# Sequence changes in an antibody Fv designed against ribosomal protein bS6

The target is small ribosomal subunit protein bS6 from Veillonellaceae.

Target sequence: MNKYEVMFIVKVSDEEAIKSAGKLVQDTIVKNGGTVEKVDEWGRRQLAYEVKKQTEGYYFVIDFTMKPENIKELDRVIKIRESIIRHIIVKQDD

Starting Fv, numbered sequentially along each chain: VH: QVQLVQSGAEVKKPGASVKVSCKASGYTSTFEYIHWVRQAPGQGLEWMGYIRVKSGKTKYHQNFKDRVTMTRDTSISTAYMELSRLRSDDTAVYYCARWAIDPRNLEPEIYWGQGTTVTVSS VL: DIVMSQSPSSLSASVGDRVTITCKSSQSIENTQAFNNFLAWYQQKPGKSPKLLIYWASTLYSGVPDRFSGSGSGTDFTLTISSLQPEDFATYYCQQSDDYVTFGQGTKLEIK

Predicted starting complex, target first:
């Protein structure tokens, strides 16, 4: 089990769509044997440039633990979600 | 634009220490690592370790663990690598490399310094 | 340490050729797509610092020409240059960060 942080940007839309994207990531972590430690919402922010026709996005930061071999599946699930326009996973040191 | 500028070339005798600096200019990120990598003449790249800029936590390759110290001074955006008990086979170019994430677009930013030549000879 | 074995150690090719360099790890690089746990490819010209080409095995770094591509997973990874240019003569390194950081021994590419 390693400590990770995932940062991701959701298209700005209605609150339920934003919540659904945040829930998807959390559920995927748990489904793959991980534990969500903290969910931090940075909210709406301007993008450095237009991404998928968006000039702003809704930012999430989630701290979690998971086995390193399961990170690829989390990455895959996030990549195919149209409402998530960017993401990055960072391994934390303990 | 981010640049990493390293301190100048050094000539040392066996048994001495060397401290190489790596100064970053430009934007500071919350997920920032400074790696140190060396390259002996005609040889490949050898990873020495990293320092995480925010926390000051370090991770050293086992080959250097007892001789290397990596530090940083966040007030001047500068990282340091000090290698003690120098030997002739420590003669190399020493690089710093910044691994960071631009929070505005969540894209990697990976930059290398120009390198610092350290020559260890009697 | 995970040992990264590159092949070939050197090669000569002509402008316009398709070039393939391989990198094999001593154990499976677990499928971490974490920023600081990836498989990367670097280019280094004489007297210069390395330049990142590819990260996460196949993602092209910003500003790198699209004639460079990466592929592979597990223990077998490949860098491909689809149409070799004169500025591509250099030494190429693979690098993993799954367990500490290790580099391959390098592949020297010479242009005929």
């Amino acid at each position: 089990m390693n400590k990770y942080e995932v940062m991701f940007i959701v298209k700005v839309s209605d609150e339920e769509a934003i919540k659904s994207a945040g829930k998807l990531v959390q559920d995927t972590i748990v489904k793959n044997g991980g534990t969500v430690e903290k969910v931090d919402e940075w909210g709406r922010r301007q993008l450095a440039y237009e991404v998928k026709k968006q000039t702003e996005g809704y930012y999430f930061v989630i701290d979690f633990t998971m086995k390193p071999e399961n990170i690829k599946e989390l990455d895959r699930v996030i990549k195919i979600r149209e409402s998530i326009i960017r993401h990055i996973i960072v391994k934390q040191d303990d | 634009q981010v640049q990493l500028v390293q301190s100048g070339a050094e000539v040392k005798k066996p048994g001495a220490s060397v401290k190489v600096s790596c100064k970053a200019s430009g934007y500071t990120s919350t997920f920032e690592y400074i790696h140190w990598v060396r390259q002996a003449p005609g040889q490949g790249l050898e990873w020495m370790g990293y320092i995480r800029v925010k926390s000051g936590k370090t991770k050293y390759h086992q080959n250097f663990k007892d001789r290397v110290t990596m530090t940083r001074d966040t007030s001047i955006s500068t990282a340091y690598m000090e290698l003690s008990r120098l030997r002739s086979d420590d003669t190399a170019v020493y690089y710093c490399a910044r691994w960071a994430i631009d929070p505005r677009n969540l894209e990697p930013e990976i930059y290398w310094g120009q390198g610092t030549t350290v020559t260890v000879s009697s | 340490d995970i040992v990264m074995s590159q092949s070939p150690s050197s090669l000569s090719a002509s402008v316009g050729d398709r070039v393939t360099i391989t990198c094999k790890s001593s154990q499976s690089i677990e499928n971490t797509q974490a920023f600081n746990n990836f498989l990367a490819w670097y280019q280094q010209k004489p007297g210069k610092s390395p330049k990142l080409l590819i990260y996460w095995a196949s993602t092209l770094y910003s500003g790198v020409p699209d004639r460079f591509s990466g592929s592979g997973s597990g223990t077998d990874f490949t860098l491909t240059i689809s149409s070799l240019q004169p500025e591509d003569f250099a030494t190429y390194y693979c690098q993993q960060s799954d367990d500490y950081v290790t580099f391959g021994q390098g592949t020297k590419l010479e242009i005929k």

All structures and binding effects described here come from computation rather than measurement.

## Trial 1

In this binder, VH F31Y, VH R52K and VL T32P together leave predicted binding essentially unaltered. In CDR-H1, VH Tyr31 keeps the phenylalanine's packing against target Glu5, Met7 and Val90 and adds hydrogen bonds to Glu5 and Gln92. In CDR-H2, VH residue 52 trades a hydrogen bond to target Gln92 for a salt bridge with Asp93. VL residue 32 has no stable contact in either form. The new polar contacts bring no net gain, and the starting design remains the current lead.

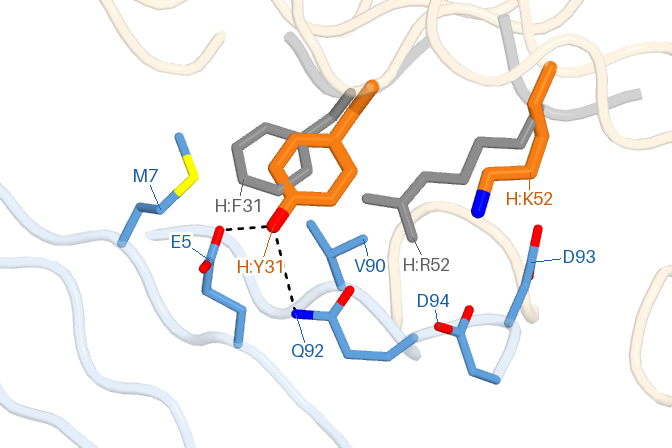
VH F31Y and R52K near target Glu5, Met7, Val90, Gln92 and Asp93, with old side chains gray, new ones orange and target residues blue. Only one of the repeated predictions is pictured each time, with dashes for its possible hydrogen bonds; the text follows the consensus of the predictions, so the two can differ.

## Trial 2

The VL F35P variant is predicted to bind less strongly than the current lead. VL Phe35, in CDR-L1, rests against target Ile88 and forms a backbone hydrogen bond with Ile89, whereas proline only grazes both. Proline lacks an aromatic ring and a backbone NH, so it probably suits this target strand poorly on both counts. The change is dropped.

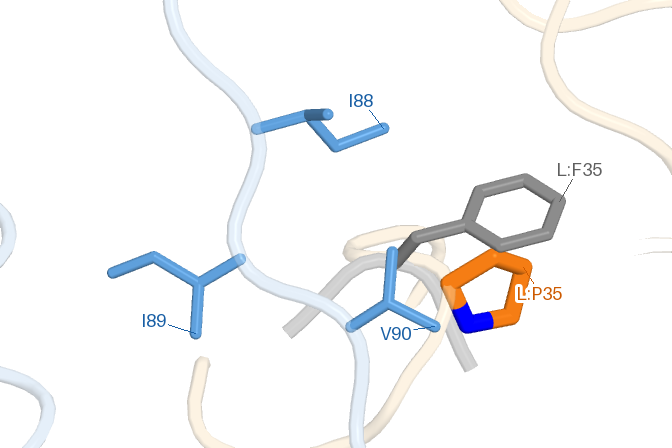
VL F35P beside target Ile88, Ile89 and Val90.

## Trial 3

When VH L106N, VL A34F and VL W56Y are assessed together, computed binding is far weaker than for the current lead. Beforehand, VH Leu106 in CDR-H3 lies against target Met7, Phe8 and Ile9, VL Ala34 against target Ile89, and VL Trp56 against target Ile88. The variant cannot be placed reliably, so its contacts are unknown. A polar asparagine on a hydrophobic patch is a plausible liability, but no change is isolated and none is kept.

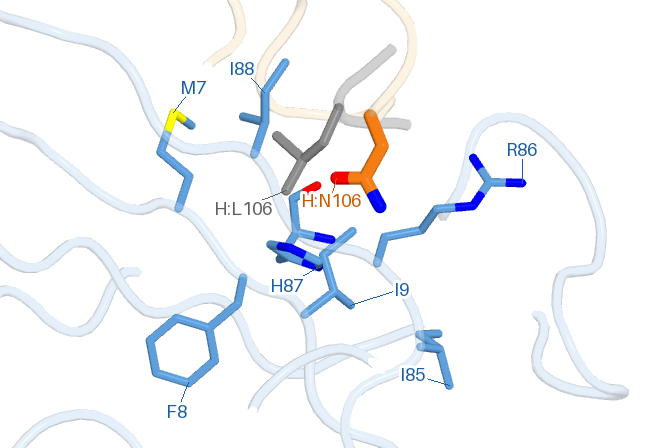
VH L106N, superimposed on the earlier design's pose, near target Met7, Phe8 and Ile9.

## Trial 4

Once VL T32I is introduced, the binder is expected to hold the target more tightly. The threonine has no lasting contact, while isoleucine lies against Lys72 and Asp75 on a target helix, probably using their side-chain carbons as a nonpolar surface. Hydrogen bonds also appear from VH Asn105 to the target Tyr49 backbone, from the VL Asn31 backbone to target Lys79, and from VL Gln33 to the target His87 backbone. This variant becomes the current lead.

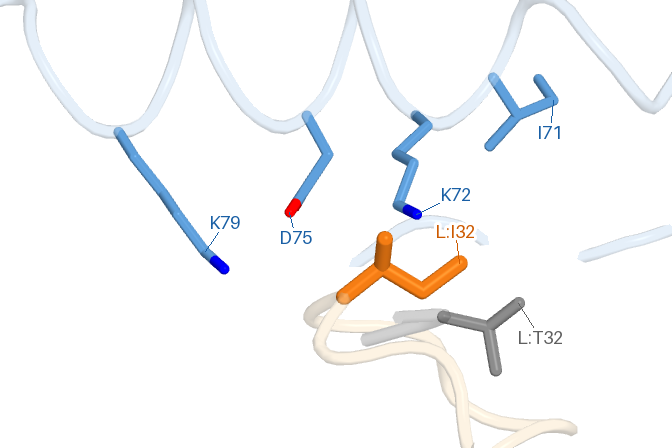
VL T32I near target Ile71, Lys72, Asp75 and Lys79, with the old binder superimposed on the new pose.

## Trial 5

The affinity of the VH F31Y and R104Q variant is estimated to be higher than that of the current lead. VH Tyr31 again adds hydrogen bonds to target Glu5 and Gln92. In CDR-H3, VH Gln104 preserves the arginine's contacts with target Ala48 and Tyr59, and adds packing against Leu47 and a hydrogen bond to the Gln46 backbone. A neutral amide may fit this target loop better.

Nearby, VH Glu107 gains packing against target Tyr49 and a salt bridge with Arg86. VH Asn105 loses its bond to target Tyr49, and VH Leu106 its contact with target Arg86. Both changes are carried forward.

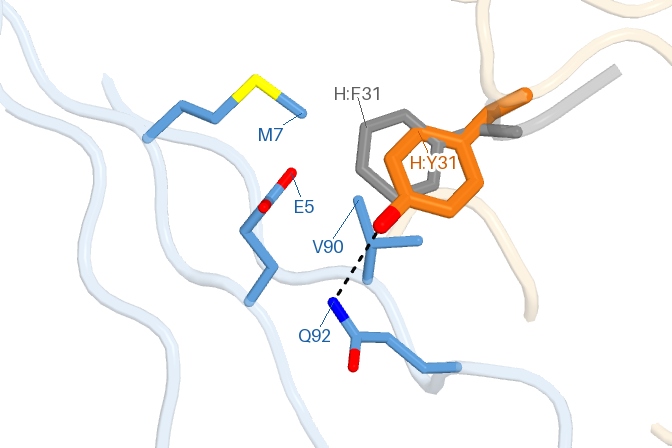
VH F31Y beside target Glu5, Met7, Val90 and Gln92.

## Trial 6

In this binder, VH R52K, VL N31V and VL A34S together boost predicted binding. VH residue 52 loses its packing and salt bridge with target Asp93. VL residue 31 gives up a backbone hydrogen bond to target Lys79 and only brushes Asp75 and Lys79. VL residue 34 stays at the margin of target Ile88 and Ile89. These contacts do not explain the gain, but all three changes enter the current lead.

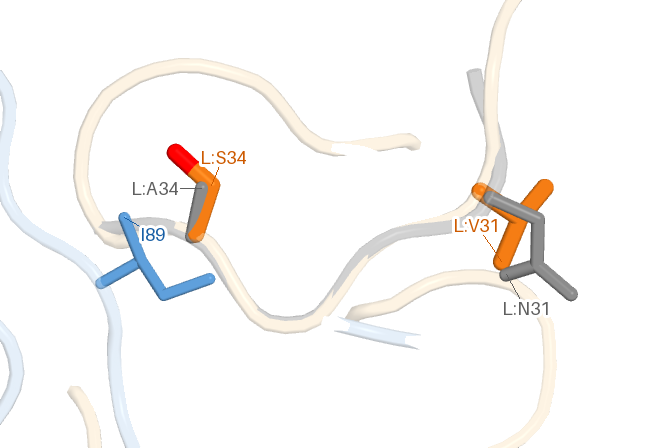
VL N31V and A34S with target Ile89.

## Trial 7

The VH Y31H variant seems, as modelled, to bind about as strongly as the current lead. Histidine retains the hydrogen bond to target Glu5 and packing against Met7, but loses the Gln92 and Val90 contacts. VH Pro103 gains a contact with target Trp42, which may partly compensate. The tyrosine stays.

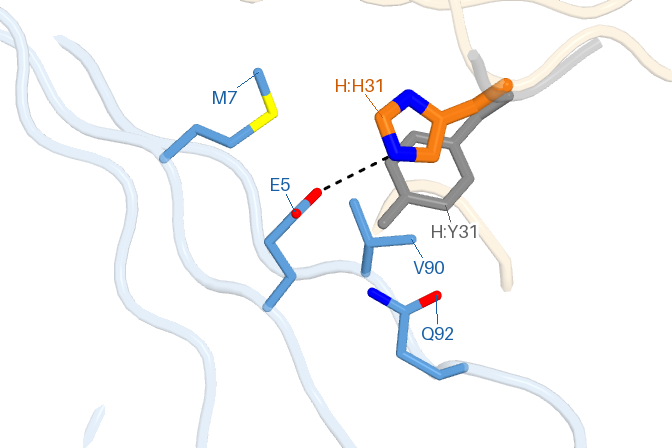
VH Y31H beside target Glu5, Met7, Val90 and Gln92.

## Trial 8

Assessed together, VH L106Y and VL N36I give weaker predicted binding than the current lead. VH Tyr106 still covers target Met7, Phe8 and Ile9 and also reaches Tyr59. VL Asn36 lies against target Lys91 and hydrogen-bonds to its backbone, whereas isoleucine, with no polar side-chain group, makes no stable contact. That loss is a likely cause, although the bulkier tyrosine may contribute. Neither change is kept.

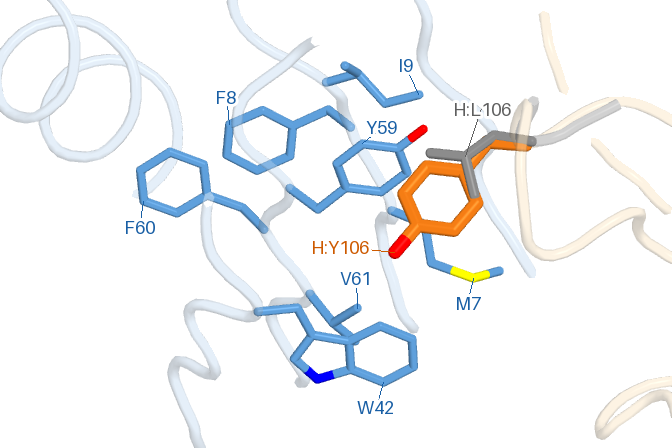
VH L106Y among target Met7, Phe8, Ile9, Trp42 and Tyr59.

## Trial 9

Once VH Y31F is introduced, the binder is predicted to bind much as before. Removing the hydroxyl costs the hydrogen bonds to target Glu5 and Gln92, and the ring now meets Glu5 and Val90 but not Met7. These bonds appear to add little, which points to VH R104Q as the likelier source of the gain in trial 5. The current lead is unchanged.

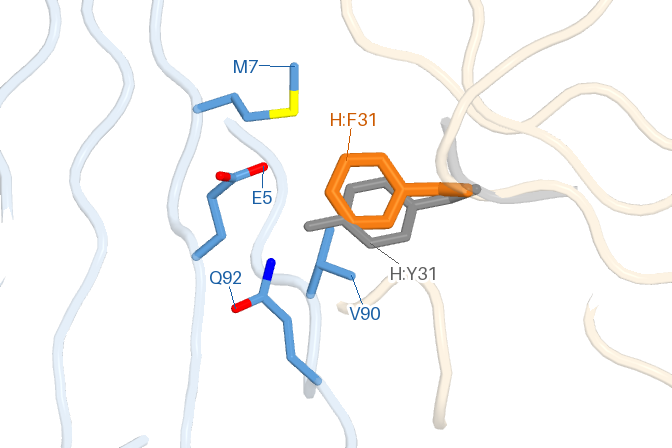
VH Y31F beside target Glu5, Met7, Val90 and Gln92.

## Trial 10

With VH Q104R, VH E107F and VL N36Y, affinity is estimated to be lower than that of the current lead. VH Arg104 lacks the glutamine's contacts with target Gln46 and Leu47. VH Phe107 touches target Tyr49 and Arg86 but cannot reproduce the glutamate's hydrogen bond and salt bridge. VL Tyr36 spreads over target Tyr4, Ile89, Val90 and Lys91 without bonding to the Lys91 backbone.

With several neighboring contacts also shifting, no single cause stands out, but added packing seems a poor substitute for matched polar groups. The changes are discarded.

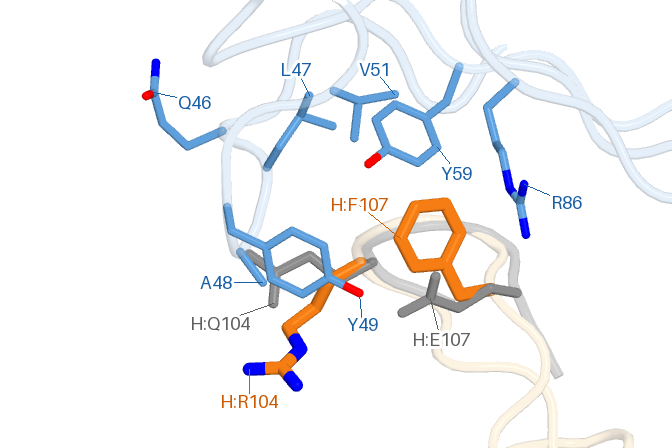
VH Q104R and E107F near target Gln46, Leu47, Ala48, Tyr49, Tyr59 and Arg86.

## Trial 11

In this binder, VL I32N and Q33V together greatly reduce predicted binding. VL Asn32 loses the isoleucine's packing against target Lys72 and Asp75. VL Gln33 bridges the target's helix and strand, lying against Lys79 and His87, hydrogen-bonding to His87, and bonding through its own backbone to Asp75 and Ile89. Valine merely rests against target Asp75. Losing two adjacent CDR-L1 anchors probably explains the large effect, and neither change is kept.

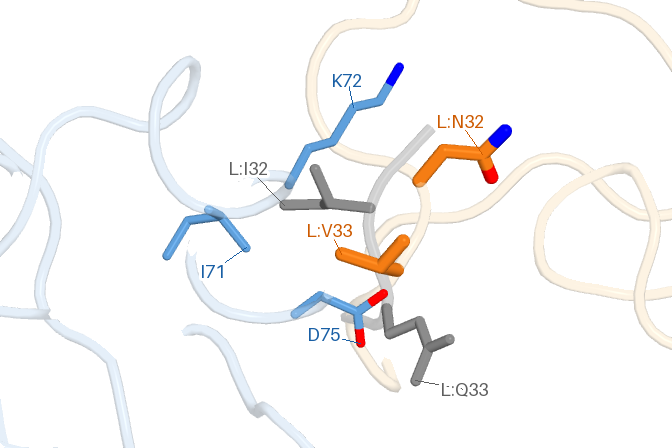
VL Q33V and I32N near target Ile71, Lys72 and Asp75, with the old binder superimposed on the new pose.

## Trial 12

The variant with VH L106Y, VL Q33Y and VL S34Y is predicted to bind far less strongly than the current lead. VH Tyr106 keeps target Met7 but leaves Phe8 and Ile9 for Glu5, Trp42, Val61, Arg86 and Ile88. VL Tyr33 loses the hydrogen bonds to target His87. VL Tyr34 reaches target Tyr4, Ile89 and Lys91, where serine makes little contact.

Meanwhile, VL Phe35 and Asn36 lose their packing against target Val90 and Lys91, respectively. The added bulk may displace useful contacts, and the changes are dropped.

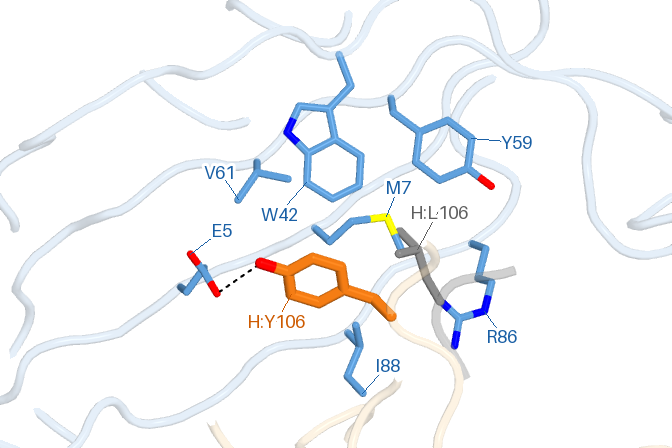
VH L106Y among target Glu5, Met7, Trp42, Val61, Arg86 and Ile88.

## Trial 13

Assessed alone, VL Q33Y gives computed binding about as strong as that of the current lead. Tyrosine loses the hydrogen bonds to target His87 but preserves packing against Lys79 and His87 and the backbone bonds to Asp75 and Ile89. Those preserved contacts, which valine lacks in trial 11, seem to matter more than the amide. The result also points to the other two changes in trial 12. The glutamine stays.

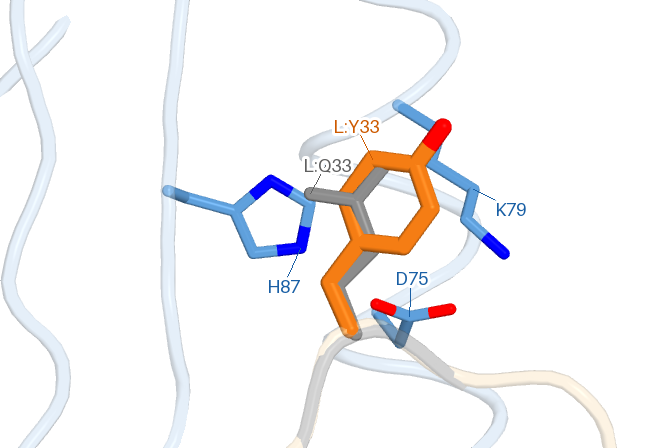
VL Q33Y beside target Asp75, Lys79 and His87.

## Trial 14

Once VH Y31L is introduced, the binder is expected to bind about as before. Of the tyrosine's contacts with target Glu5, Met7, Val90 and Gln92, leucine keeps only Val90. Neither a ring nor a hydrogen bond appears necessary here. The change is not carried forward.

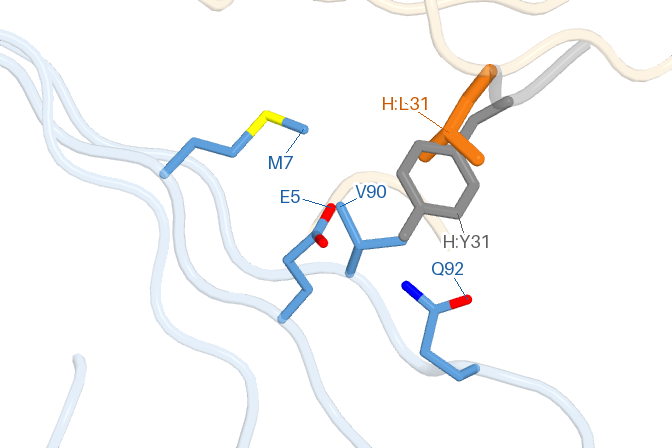
VH Y31L beside target Glu5, Met7, Val90 and Gln92.

## Trial 15

The VL N36D variant's affinity is estimated to be close to that of the current lead. Aspartate has nearly the shape of asparagine and keeps both the packing against target Lys91 and the hydrogen bond to its backbone. The added charge brings no evident benefit, and the asparagine stays.

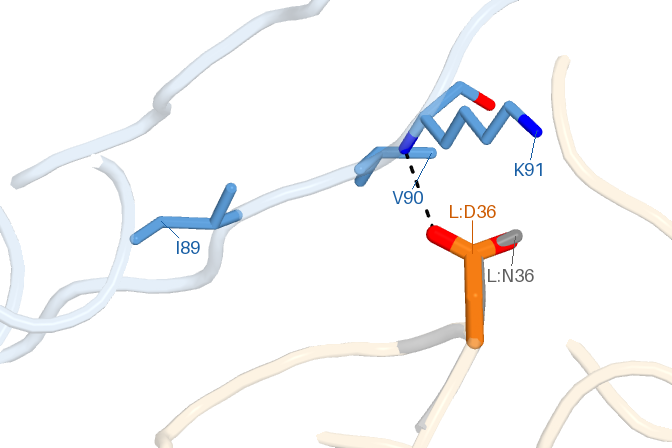
VL N36D beside target Ile89, Val90 and Lys91.

## Trial 16

In this binder, VL F35R and N36Y together sharply reduce predicted binding. VL Arg35 only skims target Val90, losing the phenylalanine's packing against Ile88 and Val90 and its backbone bond with Ile89. VL Tyr36 loses hold of target Lys91, and VH Pro108 no longer meets target Ile88. A charged side chain probably suits this hydrophobic strand poorly, although the two changes are not separated. Both are discarded.

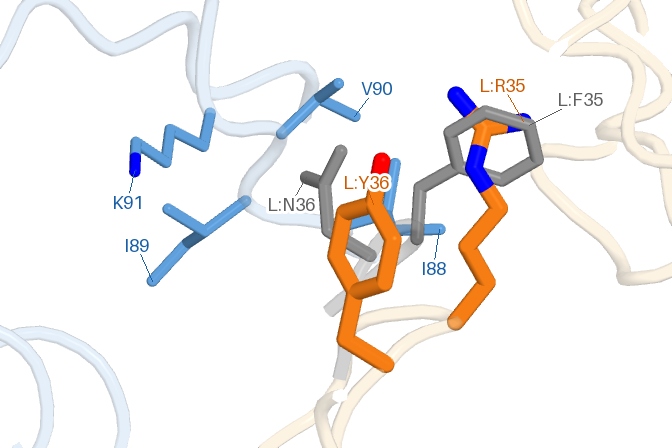
VL F35R and N36Y along target Ile88, Ile89, Val90 and Lys91.

## Trial 17

The VH K57R variant seems, as modelled, to bind about as strongly as the current lead. Both side chains at this CDR-H2 position touch target Asp93, and arginine adds a hydrogen bond to the Asp94 backbone. A bond to the potentially mobile chain end may be worth little. The lysine stays.

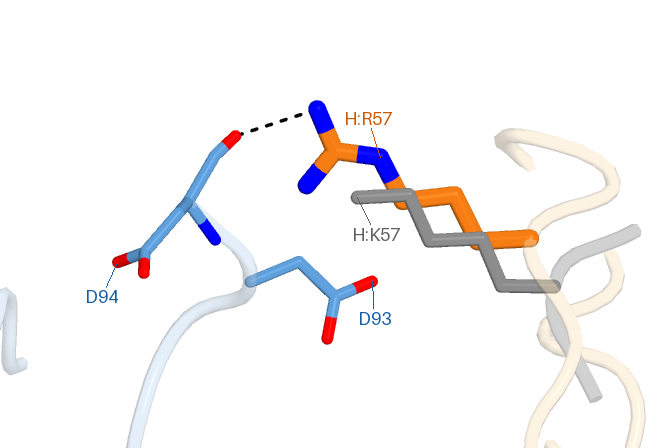
VH K57R beside target Asp93 and Asp94.

## Final design and what the predictions favor

The best design is that of trial 6, with VH F31Y, R52K and R104Q and VL N31V, T32I and A34S. It is predicted to bind far better than the starting Fv, and its interface is modelled with confidence.

Final Fv: VH: QVQLVQSGAEVKKPGASVKVSCKASGYTSTYEYIHWVRQAPGQGLEWMGYIKVKSGKTKYHQNFKDRVTMTRDTSISTAYMELSRLRSDDTAVYYCARWAIDPQNLEPEIYWGQGTTVTVSS VL: DIVMSQSPSSLSASVGDRVTITCKSSQSIEVIQSFNNFLAWYQQKPGKSPKLLIYWASTLYSGVPDRFSGSGSGTDFTLTISSLQPEDFATYYCQQSDDYVTFGQGTKLEIK

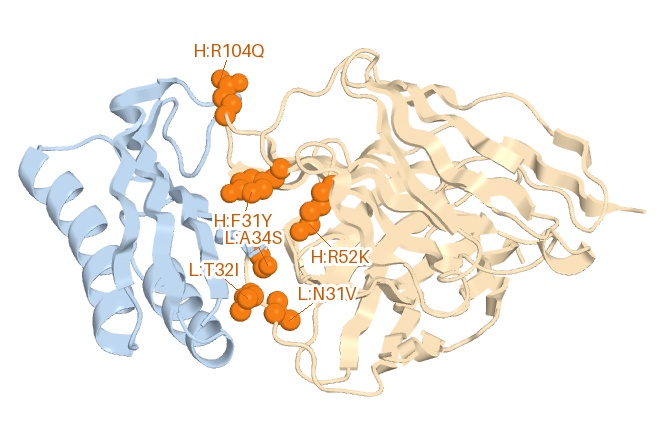
The final complex, with the target pale blue, the binder pale orange and side chains that differ from the start as orange spheres.

The predictions favor a CDR-L1 that spans the target's Lys72–Lys79 helical face and His87–Lys91 strand. This calls for hydrophobic isoleucine at VL 32, glutamine or tyrosine with intact backbone bonds at VL 33, phenylalanine at VL 35, and a short polar asparagine or aspartate at VL 36. Target Ile88 is also covered by VL Trp56, VH Ile101 and VH Pro108.

In CDR-H3, where the evidence comes from combined changes, they favor VH Gln104 against the target's Gln46–Ala48 loop, VH Leu106 on target Met7, Phe8 and Ile9, and acidic VH Glu107 facing target Tyr49 and Arg86. VH 31 accepts tyrosine, phenylalanine, histidine or leucine, and VH 57 accepts lysine or arginine.

The predictions disfavor proline at VL 35. They also disfavor combinations that put polar or charged groups at the hydrophobic anchors, crowd VL 34 and VH 106 with aromatic rings, or sacrifice the polar contacts of VL 36 and VH 107.